# An antibody Fv against UPF0248 protein H5T46_05130

The starting design was an antibody Fv whose heavy chain (HC) and light chain (LC) sat across a helix, a strand and nearby loops of UPF0248 protein H5T46_05130. All structures and binding outcomes here were predicted by computer, not measured.

Target sequence: MIKSKNPRDIINEIKWRGLSLEDCEIVYLHRGAPGDRKVVRATEVEKIEGGFMLIGGTMIPFHRILEIRFKGETVFERRRA

Starting design: VH: EVQLVQSGAEVKKPGASVKVSCKASGYTITTYETYWVRQAPGQGLEWIGEIDLQFNSLNFNEKFKSRATLTVDTSTSTAYLELSSLRSEDTAVYYCARYDMTGYWGQGTLVTVSS VL: DIQMTQSPSSLSASVGDRVTITCKASQNIDNYLAWFQQKPGKAPKGLIYSADILESGVPSRFSGSGSGTDFTLTISSLQPEDFATYYCQQYFYLPYTFGQGTKVEIK

Predicted starting complex, target first:
């Protein structure tokens, strides 16, 4: 269903297809959180700037995104290097 | 059908300002980012900036940041680029485009800056 | 700023030929790479985004590949209507930057 393969394009595809950003979860690397991960909904993204997103006043690079889920299904997952 | 229709060509003197309009139809303008790009005669493409009302985002190429203003009028579904303190090197065709799949562009607006 | 270098700057090919255009980024841009087609006197038209995803309505003879710094646009069987200039663009770091263009001429 979702065609896009990177976090920015996935979030934008959800928007312009009229799907709900409330159904989109973003999992990113966050040192200090349980499991060094944090989960937010795409509605919490305040700004997108190139390969970065602003959440809670912090610029998070998209390369720190580990997974994006839409309605519980994984639509993006970062491969282990 | 998605369309972006821009305002007509403009001739300006150095030091003036220009305001280019971009009327969107066939989609909800607030759902997508709007890009602004220019192309000087015989040259390649240069990104000016972007505006996205849903993410409350407004980003510029630093080259233009002090002189460019991007706005959207949601009641008329129209995006605007205003460029002030014009110079001869600002002579170019200015395009608006809908960011998402890079497939929809306005027809371009030629701005000529000459004394 | 990230430099996007296209090769070749121009080429001539016959209808039916396979055409390959390359684009090299000065830094890693993951797959945040788009390809555009521009015909003389016209606005650019998007072909590919995310390095390898075809825009809706783009003929299947167009394909993209690559990630990181090295990217390729391929036209598998060149058609007369493919005469145009092709640009790559990165949208990973501000400012977004375009390659210098590749002019494709039909022999």
């Amino acid at each position: 269903m979702i065609k896009s393969k990177n976090p920015r394009d996935i979030i934008n595809e959800i928007k312009w297809r009229g799907l709900s950003l409330e159904d989109c979860e973003i999992v990113y690397l966050h040192r200090g959180a349980p499991g060094d991960r944090k989960v937010v909904r795409a509605t919490e993204v305040e700004k997108i700037e190139g390969g970065f997103m602003l959440i809670g006043g912090t610029m998070i690079p998209f390369h720190r995104i580990l997974e994006i889920r839409f309605k519980g299904e994984t639509v993006f997952e970062r491969r282990r290097a | 059908e998605v369309q972006l229709v821009q305002s007509g060509a403009e001739v300006k003197k150095p030091g003036a300002s220009v305001k280019v309009s971009c009327k969107a139809s066939g989609y909800t303008i607030t759902t997508y980012e709007t890009y602004w790009v220019r192309q000087a005669p015989g040259q390649g493409l240069e990104w000016i900036g972007e505006i996205d009302l849903q993410f409350n985002s407004l980003n510029f190429n630093e080259k233009f940041k002090s002189r460019a203003t991007l706005t959207v009028d949601t009641s008329t579904s129209t995006a605007y680029l205003e460029l002030s303190s014009l110079r001869s090197e600002d002579t170019a065709v200015y395009y608006c485009a809908r960011y998402d799949m890079t497939g929809y562009w306005g027809q371009g607006t030629l701005v000529t800056v000459s004394s | 700023d990230i430099q996007m270098t296209q090769s070749p700057s121009s080429l001539s090919a016959s209808v039916g030929d396979r055409v390959t255009i390359t684009c090299k980024a000065s830094q890693n841009i993951d797959n945040y790479l788009a390809w555009f087609q521009q015909k003389p006197g016209k606005a650019p038209k998007g072909l590919i985004y995310s390095a390898d995803i075809l825009e809706s309505g783009v003929p299947s003879r167009f394909s993209g590949s690559g990630s990181g710094t090295d990217f390729t646009l391929t036209i598998s069987s060149l058609q007369p209507e493919d005469f145009a200039t092709y640009y790559c663009q990165q949208y990973f770091y501000l400012p977004y930057t375009f390659g210098q263009g590749t002019k494709v001429e039909i022999k």

Numbering is sequential along each chain. Binder residues carry HC or LC, and unprefixed residues belong to the target.

On the helix, HC CDR-H1 and CDR-H3 lay against Trp16, while HC Glu33 and HC Glu50 formed salt bridges with Arg8. CDR-H2 reached from Lys15 to the strand at Ile48. The LC covered the loop from Lys3 to Asn6, the start of the helix at Arg8 and Asp9, and the loop at Gly50 and Gly51. Each mutant was compared with the working design, the best one found up to that point.

## CDR-H2 and the contacts around Asp9

The first mutant combined HC Phe55→Val and HC Ser57→Ala, and computed binding dropped sharply. In CDR-H2, HC Phe55 had rested against Ile11, Lys15, Leu21, Val45 and Ile48, and HC Ser57 had hydrogen-bonded to the Ile48 backbone. The mutant could not be placed reliably. Valine probably fills less of this greasy patch, and alanine has no hydroxyl, but their effects could not be separated.

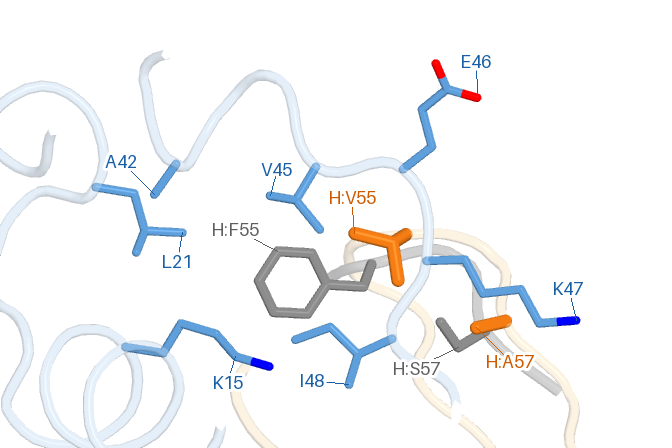
HC Phe55→Val and HC Ser57→Ala, laid onto the earlier pose near Lys15, Leu21 and Ile48, with old side chains gray, new ones orange and target residues blue. Each close-up shows one of several predicted models, with close polar atoms joined by dashes; the discussion ignores those that don't recur across predictions.

LC Tyr91→Thr, in CDR-L3, was predicted to bind more weakly. The tyrosine had lain against Arg8 and Asp9, hydrogen-bonding to Asp9 and, through its backbone, to Arg8. No dependable pose emerged for the mutant. Threonine keeps a hydroxyl, but presumably holds it too close to the backbone to do the same job.

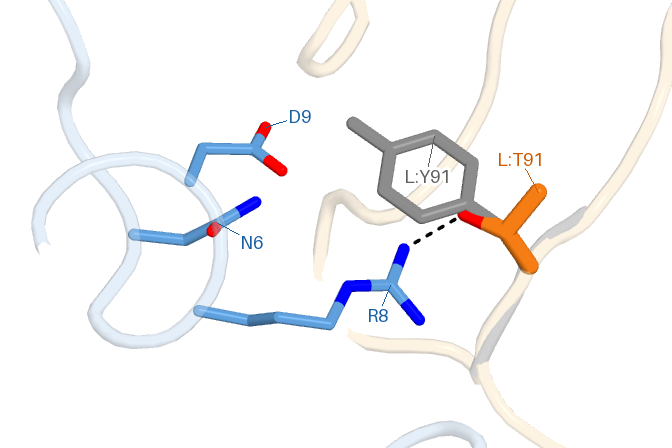
LC Tyr91→Thr beside Asn6, Arg8 and Asp9.

With LC Ser50→Arg, the design was far less likely to bind, by the model. This CDR-L2 serine had hydrogen-bonded to Asn6 and Asp9. Arginine might seem a natural partner for Asp9, yet the mutant's placement was uncertain, suggesting too little room for a long side chain.

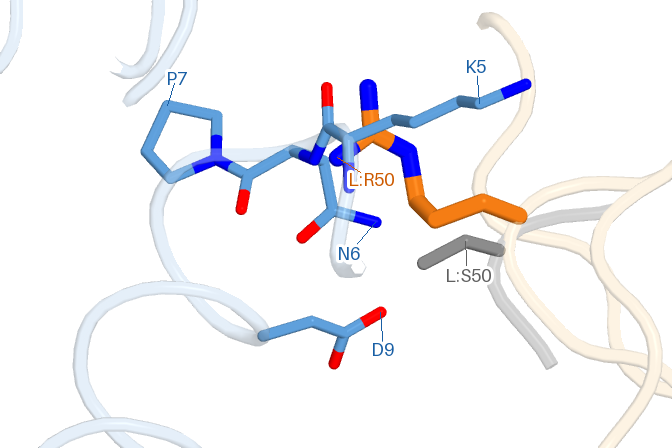
LC Ser50→Arg, laid onto the earlier pose near Lys5, Asn6, Pro7 and Asp9.

## The two ends of the helix

HC Tyr32→Arg, in CDR-H1, left computed binding about the same. Like the tyrosine, the arginine leaned on Trp16, as its flat guanidinium group and long stem allow. It also hydrogen-bonded to the Trp16 backbone, with no evident benefit. The starting design remained the working design.

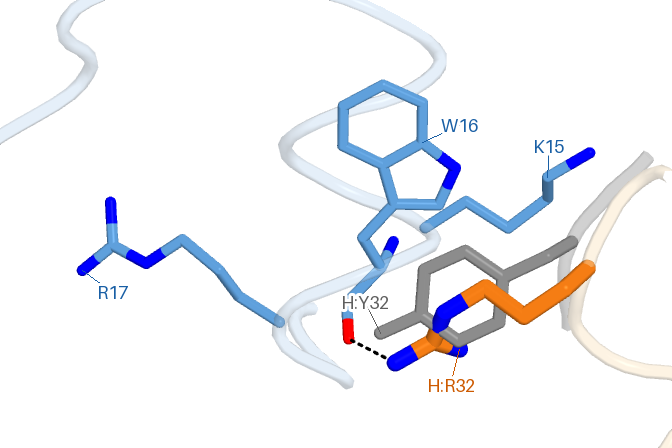
HC Tyr32→Arg beside Lys15, Trp16 and Arg17.

Together, HC Gln54→Lys and LC Asn31→Thr were predicted to stabilize the complex, and both were carried forward. In CDR-H2, the lysine lay against Lys15 as the glutamine had. In CDR-L1, the threonine preserved the hydrogen bond to Asn6. Elsewhere, HC Asn59 left Glu49 and LC Tyr96 left Gly50. These contacts did not explain the gain, and neither replacement could be credited alone.

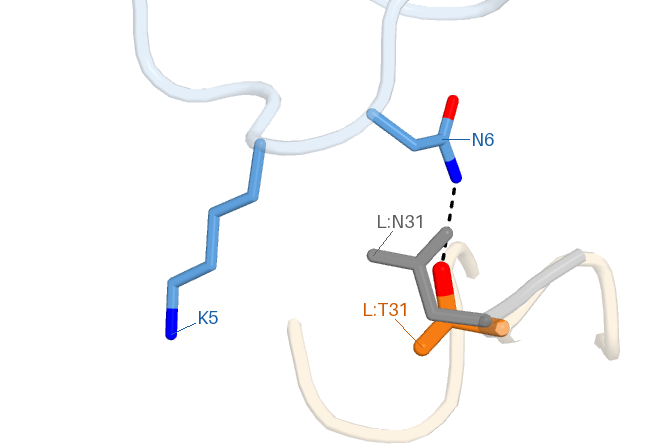
LC Asn31→Thr beside Lys5 and Asn6.

HC Tyr32→Ser made no real difference to predicted binding and was not kept. In the new working design, the tyrosine both touched Trp16 and hydrogen-bonded to its backbone, whereas serine only grazed it. HC Tyr99 also left Trp16, but HC Arg98 and HC Thr102 moved against it. Neighbors could apparently cover the tryptophan, which may explain why this position accepted such different side chains.

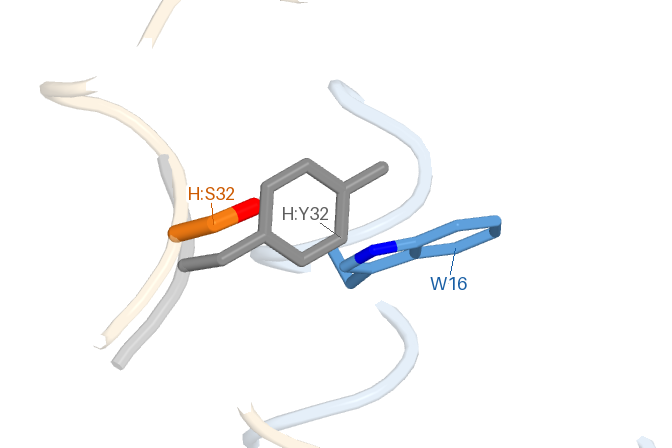
HC Tyr32→Ser beside Trp16.

Computed binding fell steeply when HC Lys54→Glu was paired with LC Tyr91→Val. The lysine had touched Lys15, and the tyrosine had been hydrogen-bonded to Arg8 and Asp9. The mutant had no trustworthy pose. Valine lacks the tyrosine's reach and hydroxyl, which fits the earlier threonine result, though the glutamate may also have contributed.

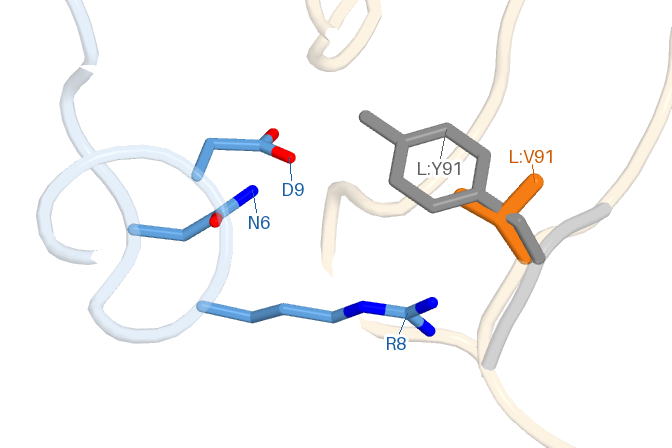
LC Tyr91→Val, laid onto the earlier pose near Asn6, Arg8 and Asp9.

HC Tyr99→Asp, in CDR-H3, was predicted to destabilize the complex greatly. The tyrosine rested on Trp16 in the working design and had bonded to Arg8 and Asp9 in the starting one. The model could not settle on a pose for the mutant. Aspartate probably gave up useful aromatic surface while bringing a negative charge near Asp9.

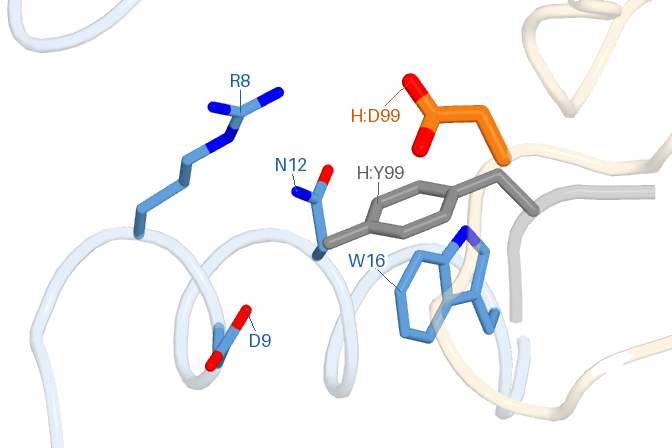
HC Tyr99→Asp, laid onto the earlier pose near Arg8, Asp9, Asn12 and Trp16.

The LC Ser50→Asp mutant was predicted to bind much more weakly. The serine had been hydrogen-bonded to Asn6, and its replacement left the binding arrangement unresolved. Repulsion from Asp9 is plausible, but arginine had fared badly too. The simpler inference is that this spot suits a small, uncharged side chain.

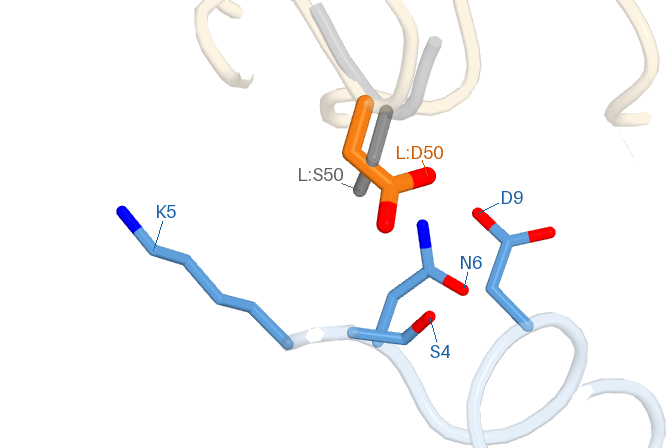
LC Ser50→Asp, laid onto the earlier pose near Ser4, Lys5, Asn6 and Asp9.

## CDR-H3, CDR-L3 and the strand edge

HC Asp100→Pro raised computed binding, and this mutant became the working design. Both residues touched Trp16 from CDR-H3, but proline offers the indole a nonpolar ring and restricts the loop's backbone. HC Tyr99 left Trp16, and hydrogen bonds appeared farther away: HC Phe55 to Ile48 between backbones, HC Asn56 to the Glu46 backbone, and LC Tyr32 to Asn6. The proline may therefore have adjusted how the whole Fv sat.

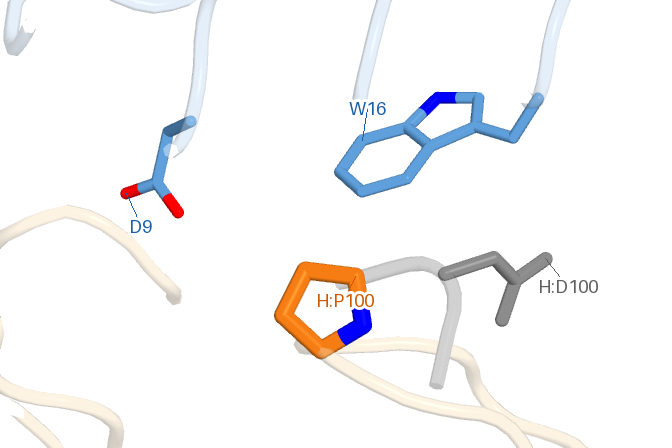
HC Asp100→Pro near Asp9 and Trp16, with the old binder laid onto the new pose.

LC Tyr91→Phe made binding far less likely, by the model. Removing only the hydroxyl cost the hydrogen bonds to Asp9 and Arg8, and the ring scarcely reached Arg8. The bonds that had arrived with the proline vanished too, although LC Tyr32 gained contact with Phe62, and LC Tyr96 with Arg8 and Gly50. Taken with threonine and valine, this suggested that the site needs a hydroxyl held out at tyrosine's length.

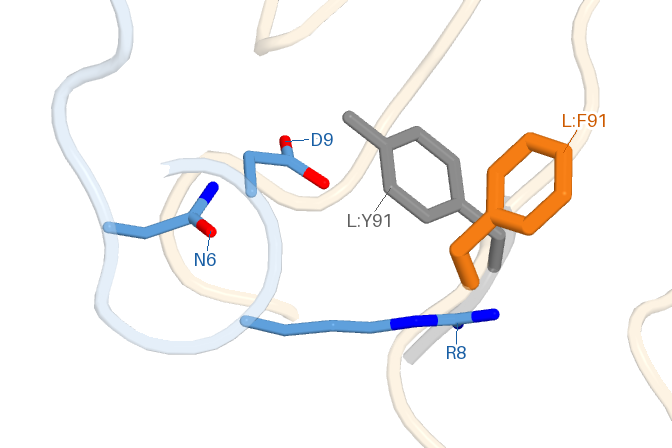
LC Tyr91→Phe beside Asn6, Arg8 and Asp9.

Computed binding went down with HC Asn56→Asp, in CDR-H2. The asparagine had hydrogen-bonded to the Glu46 backbone and touched Lys47, while aspartate made little contact with either. The HC Phe55 bond to Ile48 and the LC Tyr32 bond to Asn6 also went, though HC Tyr99 gained one to Asp9. Aspartate has no amide to donate a hydrogen bond, and its charge probably sat poorly near Glu46.

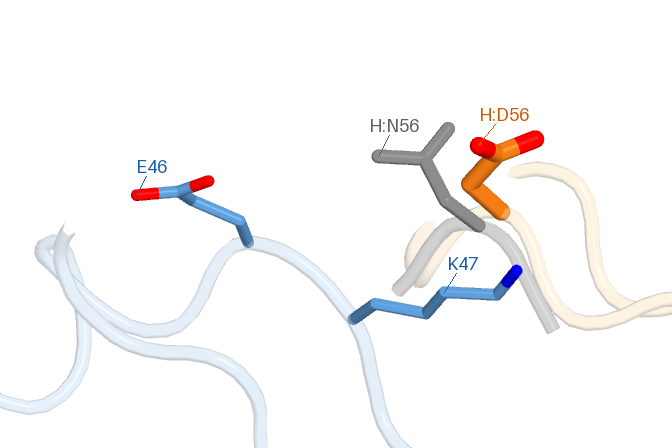
HC Asn56→Asp beside Glu46 and Lys47.

HC Pro100→Leu was predicted to destabilize the complex. Leucine did not hold the proline's contact with Trp16, or any other consistently. The bonds to Ile48, Glu46 and Asn6 gained with proline disappeared, while CDR-L3 picked up contacts with Arg8, Glu49 and Gly50. Nonpolar character alone was apparently insufficient.

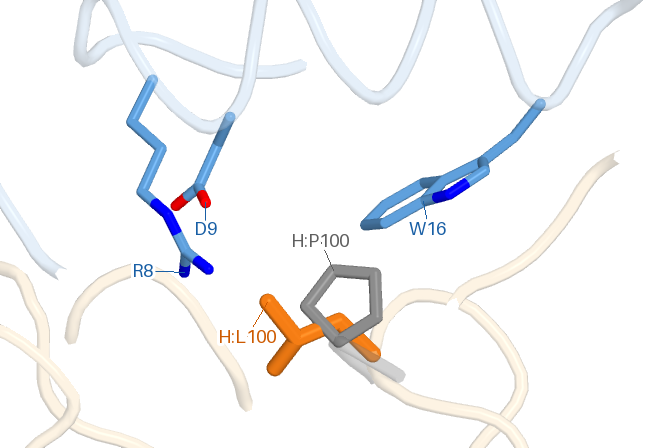
HC Pro100→Leu near Arg8, Asp9 and Trp16.

A mutant carrying HC Phe55→Glu and LC Leu94→Ile was predicted to bind far more weakly. In CDR-L3, isoleucine touched Gly50 just as leucine had. The glutamate formed a salt bridge with Lys15, touched Lys47 and bonded to the Ile48 backbone, but gave up the ring's contacts with Ile11, Leu21 and Val45. HC Asp52 and HC Lys54 lost Lys15, and HC Tyr32 lost its bond to Trp16, while LC Asp30 gained a salt bridge with Arg78. Uncovering the hydrophobic patch was the likelier cause, although neither replacement was tested alone.

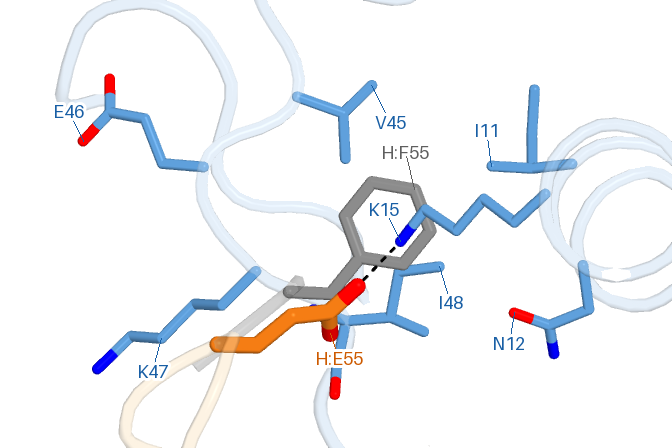
HC Phe55→Glu among Ile11, Lys15, Val45, Lys47 and Ile48.

## The heavy chain along the helix face

HC Glu33→Thr, in CDR-H1, was predicted to bind more tightly and joined the working design. The glutamate, first paired with Arg8, had by now formed a salt bridge with Lys15, which threonine only brushed. LC Tyr96 traded its bond to Arg8 for contact with Gly50, and HC Phe55 lost touch with Val45. The contacts offered no clear explanation. With HC Asp52 also serving Lys15, the glutamate may have cost more to shield from water than its salt bridge returned.

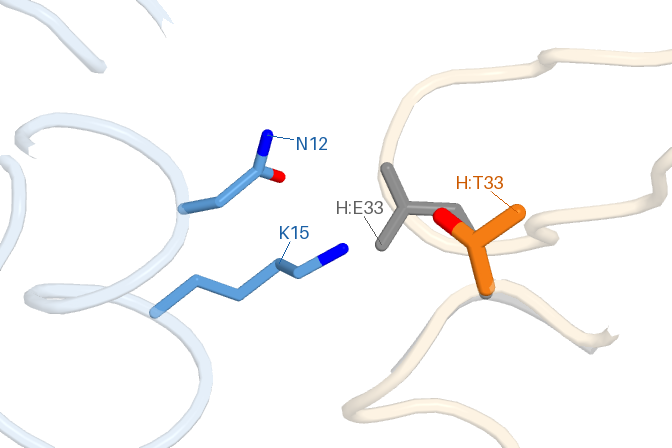
HC Glu33→Thr beside Asn12 and Lys15.

With HC Tyr99→Arg, the design was less likely to bind, by the model. The tyrosine was now hydrogen-bonded to Asp9, but arginine found no lasting partner despite its complementary charge. LC Tyr32 also lost its bond to Asn6 and its contact with Asp9. Since both charges had lowered predicted binding here, the neutral aromatic side chain seemed to fit best.

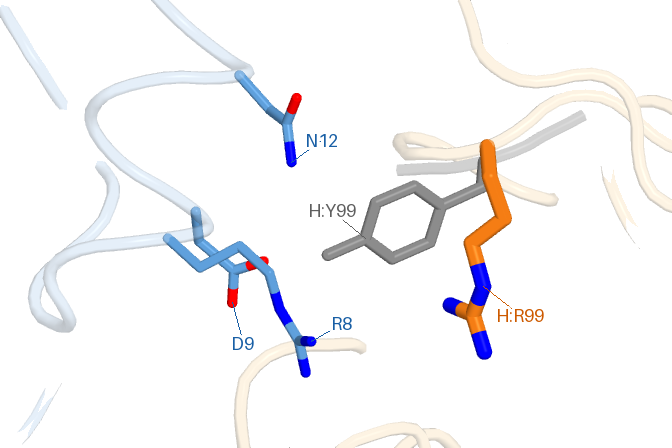
HC Tyr99→Arg near Arg8, Asp9 and Asn12.

HC Pro100→Ile sent computed binding sharply down. Like leucine, isoleucine failed to stay against Trp16. HC Tyr99 moved onto the tryptophan and LC Tyr96 regained its bond to Arg8, but LC Tyr32 left Asp9 and LC Phe92 left Gly51. This again suggested that proline's compact ring and constrained backbone mattered more than hydrophobic bulk.

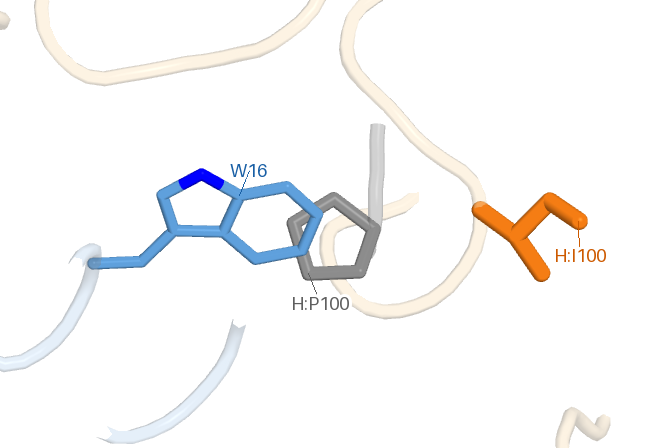
HC Pro100→Ile beside Trp16.

## What this target wants from a binder

The best design overall carried HC Glu33→Thr, HC Gln54→Lys, HC Asp100→Pro and LC Asn31→Thr. It was predicted to bind much more tightly than the starting design, and its interface was modelled with confidence.

Final design: VH: EVQLVQSGAEVKKPGASVKVSCKASGYTITTYTTYWVRQAPGQGLEWIGEIDLKFNSLNFNEKFKSRATLTVDTSTSTAYLELSSLRSEDTAVYYCARYPMTGYWGQGTLVTVSS VL: DIQMTQSPSSLSASVGDRVTITCKASQNIDTYLAWFQQKPGKAPKGLIYSADILESGVPSRFSGSGSGTDFTLTISSLQPEDFATYYCQQYFYLPYTFGQGTKVEIK

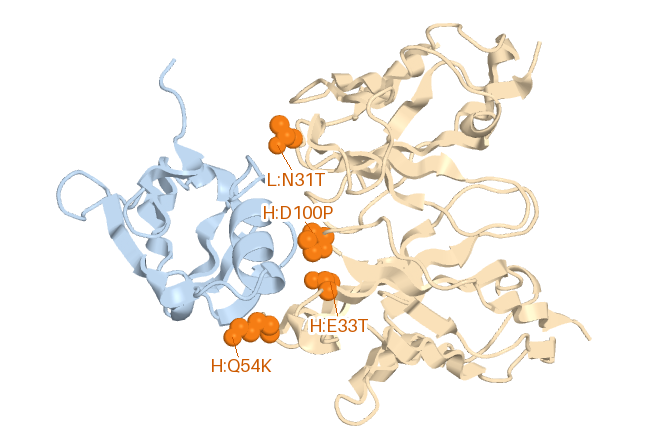
The final complex, with the target pale blue, the binder pale orange and side chains that differ from the start as orange spheres.

Around Asn6, Arg8 and Asp9, the predictions favored precisely placed, neutral hydrogen-bonding groups: tyrosine at LC 91 and HC 99, and a small serine at LC 50. Against Trp16 they favored proline at HC 100, while HC 32 tolerated very different side chains.

Between helix and strand, the predictions favored phenylalanine at HC 55 over Ile11, Leu21 and Ile48, though it was only ever replaced alongside another residue. Beside it, HC Asn56 and HC Ser57 bonded to the strand's backbone. HC Asp52 supplied the salt bridge to Lys15, and threonine was preferred to another acid at HC 33. HC Lys54 and LC Thr31 were supported only as a pair.

The predictions argued against removing the hydroxyl of LC Tyr91 or shortening its side chain, and against leucine or isoleucine in place of HC Pro100. They also disfavored acids at HC 55 and HC 56, and either charge at LC 50 or HC 99, even where an opposite charge lay nearby on the target.